Mutating a nanobody against YqfC

The target is the putative sporulation protein YqfC from Eubacteriales.

Target sequence: MNVPGDVLYGDVLVRLSGNREAIIENYKGILLYTPEEIAVACKKFTLRFCGEHMHIQYFSGSDMKVIGTIETITYVSNGDLCF

Starting nanobody binder, numbered sequentially rather than by an antibody scheme: DVQLVESGGGLVQAGGSLRVSCAASGRTSNLLVMGWFRQAPGKEREFVAAIVLFNGSTYYADSVKGRFTISRDSAKNTVYLQMNSLKPEDTAVYYCAASSILLVDEEDWRNAMNYWGQGTQVTVSS

Predicted starting complex, target first:
């Protein structure tokens, strides 16, 4: 199947290249953006990126790319899981 | 705490141009998007244009695309809306809005805007 999972299932996808790049697809938005912390809203949880010198290299309706030094990625519960 | 102050509204003849501006002050460092909504008498407030502050990407309602241009001066925390080829249907109160969150779906932006200005009247005479 060549159709990305976000087209079929709506799941957020994260592709990492080492600890320097992350491509995030099928997300809902950005809740916080600093060089040390980027919080990405998803349907059922929030992805929290922590690190140093992080910035969003591009942002579109379908994907975004974070570059910098990524130290942790945490799944954080949304306060509102019933959309 | 963010304050948004619009200016530049007024009366203009159809076919004319007008530029409105919105100055943001206060805790502006976390803002991710600023934009414009408008409300004509008896109608719901509708999206006009927005700009994403970290990369300059712009978004427009279909009704204004090609006629209106949103821009910003990041040094002054100010956003501008250049309105060209104005029509009587553009008559409305124009509201500046801003948010510390940025959603992918533009349909949700009206409800996601945290901060609103007081509005500036734009009147286009026929």
């Amino acid at each position: 199947m060549n159709v990305p999972g976000d087209v079929l299932y709506g799941d957020v996808l994260v592709r990492l290249s080492g600890n320097r790049e992350a491509i995030i697809e099928n997300y809902k938005g950005i809740l916080l953006y600093t060089p040390e912390e980027i919080a990405v809203a998803c349907k059922k949880f929030t992805l929290r990126f922590c690190g140093e010198h992080m910035h969003i290299q591009y942002f579109s309706g379908s994907d975004m790319k974070v570059i910098g030094t990524i130290e942790t990625i945490t799944y954080v519960s949304n306060g509102d899981l019933c959309f | 705490d963010v304050q948004l102050v619009e200016s530049g509204g007024g009366l203009v003849q159809a076919g004319g141009s007008l530029r409105v501006s919105c100055a943001a002050s206060g805790r502006t460092s976390n803002l991710l998007v600023m934009g414009w909504f408008r409300q004509a008498p008896g109608k719901e407030r509708e999206f006009v244009a927005a700009i994403v502050l970290f990369n300059g990407s712009t978004y427009y309602a279909d009704s204004v695309k090609g006629r209106f241009t949103i821009s910003r001066d990041s040094a002054k925390n100010t956003v501008y809306l250049q309105m060209n080829s104005l029509k009587p249907e553009d008559t409305a109160v124009y509201y500046c809005a801003a948010s510390s969150i940025l959603l992918v779906d533009e349909e949700d932006w009206r409800n996601a805007m945290n901060y609103w200005g007081q509005g500036t009247q734009v009147t286009v005479s026929s």

All structures and binding effects here are computed estimates that only experiments could confirm.

Step 1 is S100W+V104E, and predicted binding is worse than that of the starting design, our running best. The variant has no reliable pose. In the binder's CDR3, S100 only grazes target I30 and L31, while V104 packs against target Y27, K28 and G61 and forms a backbone hydrogen bond with K28. Either tryptophan's bulk or glutamate's charge could disturb this fit.

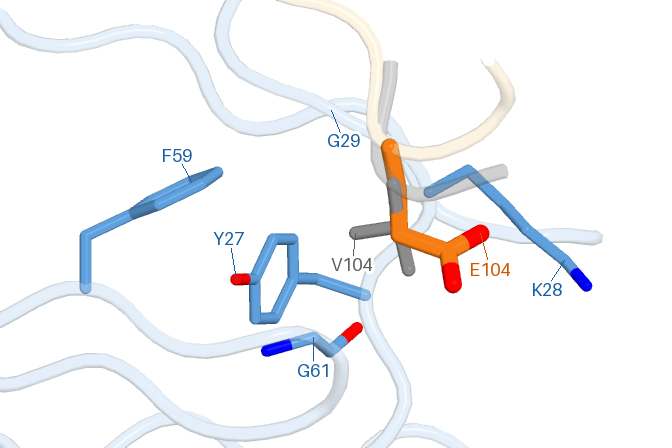
V104E beside target Y27, K28, G29, F59 and G61, with the old side chain gray, the new one orange and the target blue. Throughout, dashed lines are the polar contacts of just the one model drawn; the discussion ignores those that don't recur across predictions.

In step 2, the L103W+E107S variant's modelled binding outperforms the running best. In CDR3, leucine 103 merely brushes target K28 and G29, whereas tryptophan rests on K28, L31 and A41. Its broad ring probably covers more nonpolar surface, although E107S, with no lasting target contact before or after, may also contribute. Both mutations are kept.

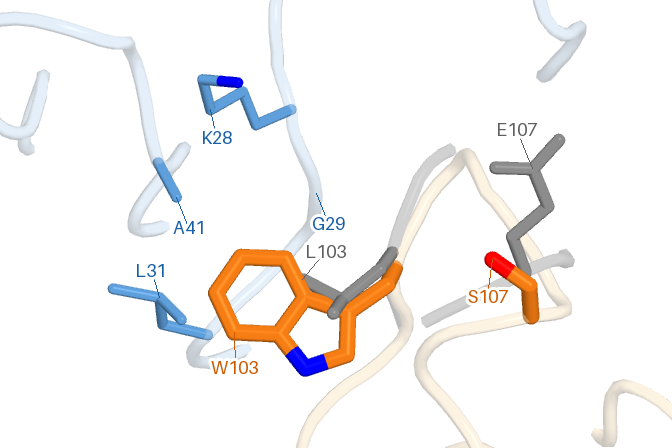
L103W+E107S with target K28, G29, L31 and A41.

Under N55Y+W103Q, step 3, predicted affinity goes down. CDR2 position 55 goes from grazing target F59 to packing on Y58 and F59, and binder L102 picks up target I30. Glutamine 103, however, only skims target K28 and G29. Losing the tryptophan's packing seems to outweigh the gains.

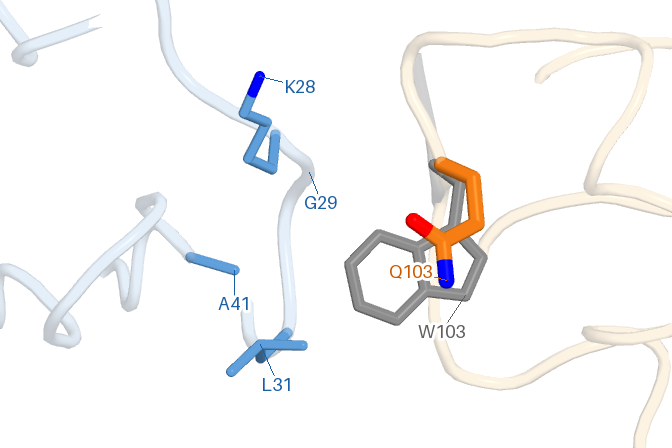
W103Q with target K28, G29, L31 and A41.

Owing to N30G+I101D in step 4, the modelled complex weakens sharply and has no dependable pose. CDR1's N30 hardly reaches target T34, but CDR3's I101 lies against target L31. Aspartate would put a charge against that leucine, and glycine may loosen CDR1.

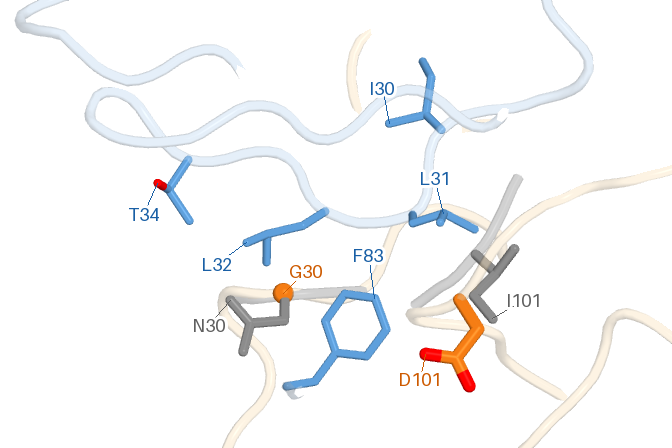
N30G+I101D overlaid on the earlier pose, with target I30, L31, L32, T34 and F83.

After L32K+L102I in step 5, predicted binding is far worse than that of the running best, with no clear placement. Binder L32, in CDR1, packs on target I30 and Y33, a poor setting for lysine's charge. Binder L102 touches target F59 and hydrogen-bonds to I30, backbone to backbone. Isoleucine branches closer to the backbone and might fit differently there.

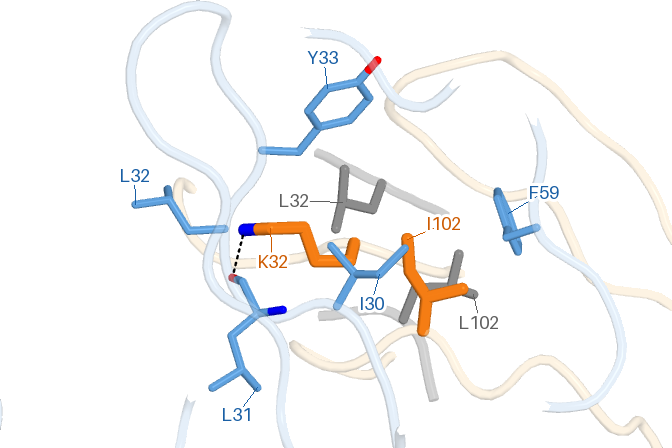
L32K+L102I with target I30, L31, L32, Y33 and F59.

In step 6, the V52I+E106P variant's computed binding outperforms the running best. Valine 52 in CDR2 has no stable target contact, but isoleucine, a carbon longer, reaches target F59. CDR3 position 106 stays off the target, though proline might stiffen the loop. Either mutation could be responsible, and both carry forward.

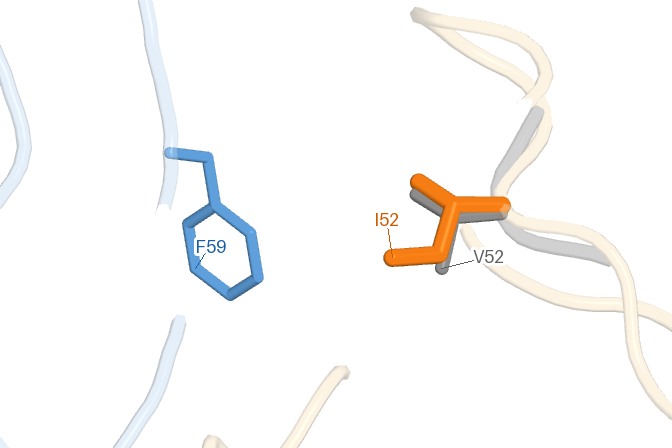
V52I with target F59.

Under L32Y+F54V+V104Y, step 7, predicted affinity falls steeply and the pose becomes uncertain. CDR2's F54 spans target I30, Y33, I56 and F59, a hydrophobic patch that valine is probably too small to cover. The tyrosines, meanwhile, may crowd the sites that binder L32 and V104 fill.

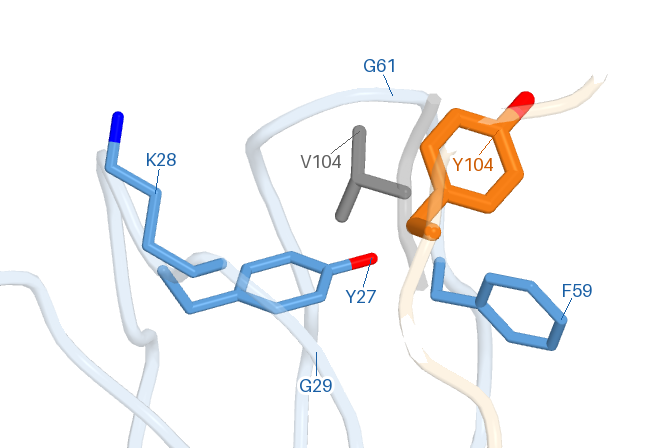
V104Y with target Y27, K28, G29, F59 and G61.

Owing to I101V+L102P+W103Y in step 8, the modelled complex becomes much weaker, with no trustworthy pose. Proline lacks an amide hydrogen and restricts the backbone, so it could disrupt binder L102's pairing with target I30. The other mutations shrink the side chains resting on target L31 (binder I101) and on K28, G29 and A41 (binder W103).

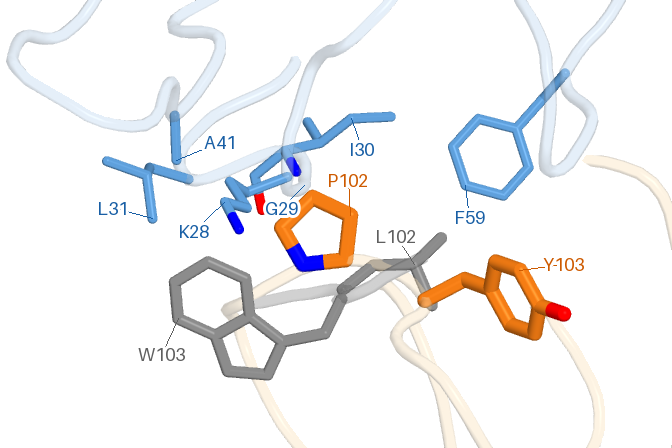
L102P+W103Y overlaid on the earlier pose, with target K28, G29, I30, L31, A41 and F59.

After S100G+L102E+V104G in step 9, predicted binding is far worse than that of the running best, and no firm pose emerges. Glutamate replaces the leucine against target F59 with a charge, while glycine 104 removes the side chain against target Y27, K28 and G61. The glycines may also make CDR3 too flexible to pair well with the target's strand.

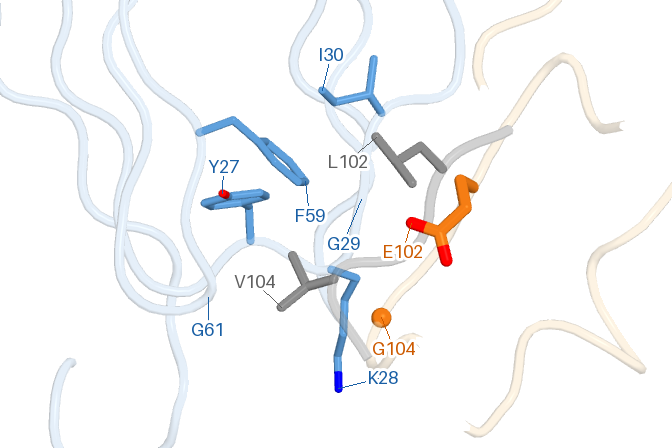
L102E+V104G overlaid on the earlier pose, with target Y27, K28, G29, I30, F59 and G61.

In step 10, the L32Y+I52Y variant's modelled binding greatly underperforms the running best, and its placement is unresolved. Binder L32 already meets target I30 and Y33, and binder I52 meets F59. Aromatic neighbours do not guarantee room for another ring, and either tyrosine may be too large.

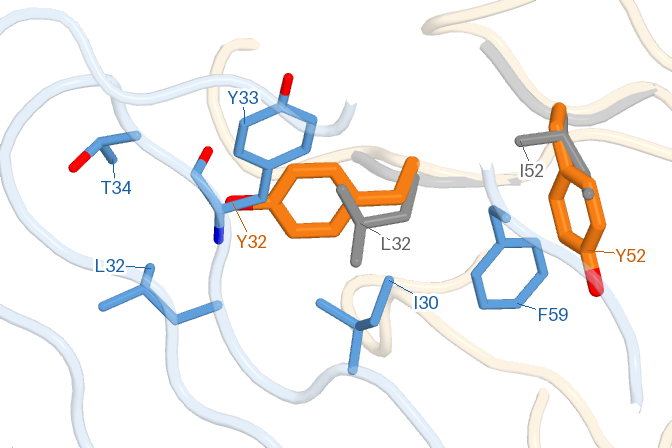
L32Y+I52Y overlaid on the earlier pose, with target I30, L32, Y33, T34 and F59.

Under I52G+S100L+W103T, step 11, predicted affinity drops a long way, leaving no credible pose. Glycine gives up the side chain that reaches target F59, and threonine cannot match tryptophan's spread over target K28, G29 and A41. Leucine 100 adds bulk near target I30 and L31, with no sign of compensating.

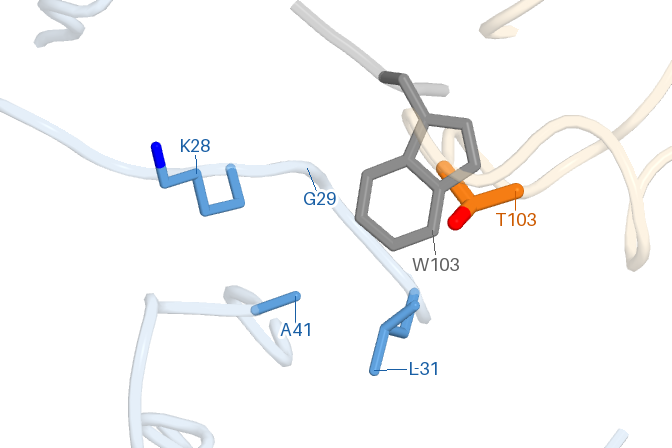
W103T with target K28, G29, L31 and A41.

Owing to L32V+F54Y in step 12, the computed complex weakens greatly and lacks a settled pose, although both changes look conservative. Valine may fall short of target I30 and Y33, and tyrosine could push a hydroxyl into the hydrophobic patch that binder F54 covers.

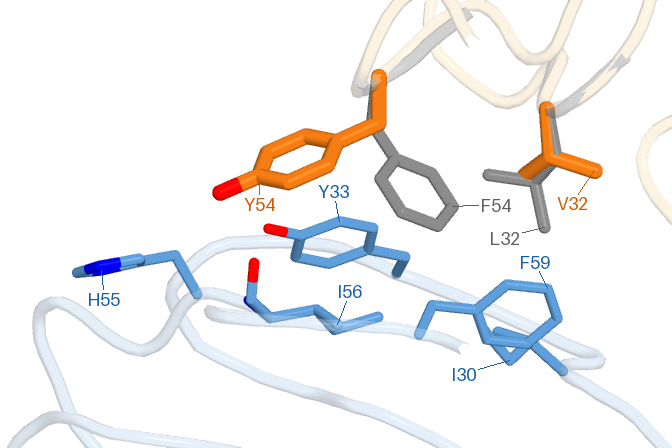
L32V+F54Y overlaid on the earlier pose, with target I30, Y33, H55, I56 and F59.

After L32V+V104W in step 13, predicted binding is much worse than that of the running best, with the pose again in doubt. The shorter residue facing target I30 and Y33 now accompanies a far larger one facing Y27, K28 and G61. Both variants with L32V fare badly, but neither isolates it.

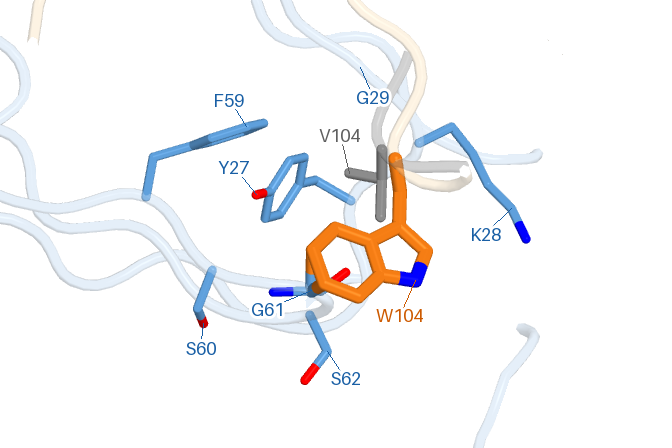
V104W with target Y27, K28, G29, F59, S60, G61 and S62.

In step 14, the V33I+I101Y+N114H variant's modelled binding outperforms the running best. Tyrosine 101 packs on target L31 as isoleucine does, perhaps offering a broader face, and binder L102 gains packing on target I30. Binder positions 33 (CDR1) and 114 (CDR3) make no persistent target contact before or after. The contacts do not single out a cause, and all three mutations are kept.

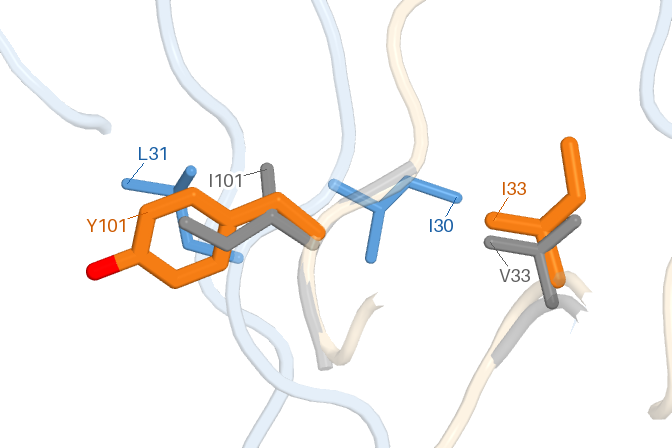
V33I+I101Y with target I30 and L31.

Under F54D+Y101G, step 15, predicted affinity plunges and no convincing pose remains. Aspartate brings a charge to target I30, Y33, I56 and F59, while glycine leaves L31 without its packing partner. Both plausibly cost hydrophobic burial.

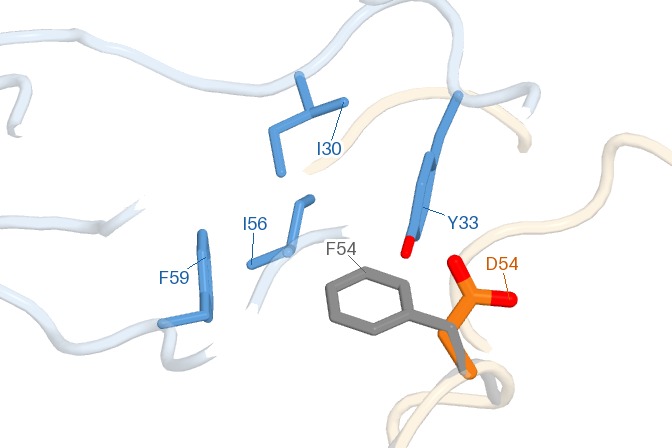
F54D overlaid on the earlier pose, with target I30, Y33, I56 and F59.

Owing to L102A+V104F in step 16, the modelled complex weakens severely and cannot be placed with confidence. Alanine can still form backbone hydrogen bonds but is probably too short to pack on target I30 and F59. Phenylalanine may overfill valine's place beside target Y27, K28 and G61.

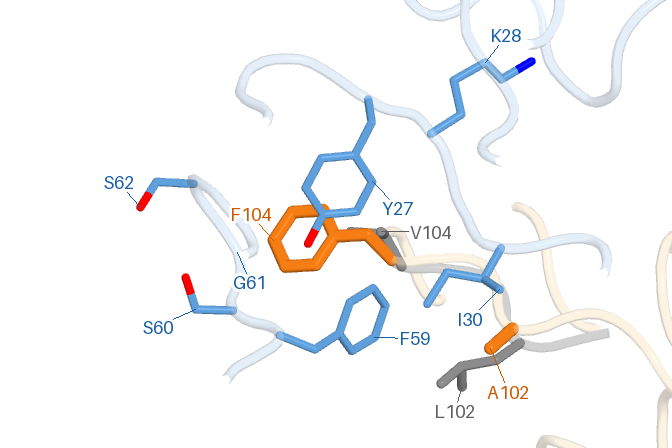
L102A+V104F with target Y27, K28, I30, F59, S60, G61 and S62.

The best design overall comes from step 14 and carries V33I+V52I+I101Y+L103W+E106P+E107S+N114H. It is predicted to bind far better than the starting nanobody, with moderate confidence in the modelled interface.

Final sequence: DVQLVESGGGLVQAGGSLRVSCAASGRTSNLLIMGWFRQAPGKEREFVAAIILFNGSTYYADSVKGRFTISRDSAKNTVYLQMNSLKPEDTAVYYCAASSYLWVDPSDWRNAMHYWGQGTQVTVSS

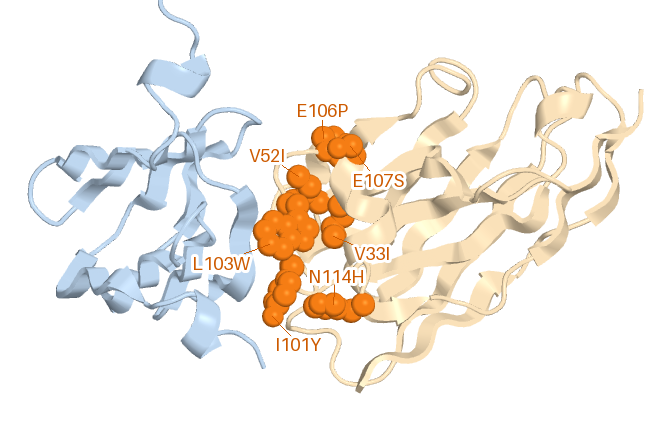
The whole final complex, with the target pale blue, the binder pale orange and side chains that differ from the start as orange spheres.

Against YqfC, the predictions favor close hydrophobic packing around a CDR3 that pairs with the target's strand. Keep binder L102 and V104, whose backbones hydrogen-bond to target I30 and K28, and whose aliphatic side chains meet I30 and F59, and Y27, K28 and G61, respectively. Rings appear welcome beside them: tyrosine at 101 against target L31, and tryptophan at 103 across K28, G29, L31 and A41. From the other loops, the models favor leucine at 32 on target I30 and Y33, isoleucine at 52 on F59, and phenylalanine at 54 across I30, Y33, I56 and F59.

The predictions disfavor charges or glycine at these contacts, proline at 102, smaller residues at 103, and rings at 32, 52 or 104. Because every step combines mutations, these are inferences rather than isolated effects. Still, every variant that alters binder L32, F54, L102 or V104 is predicted to bind worse, so these are the positions to preserve first.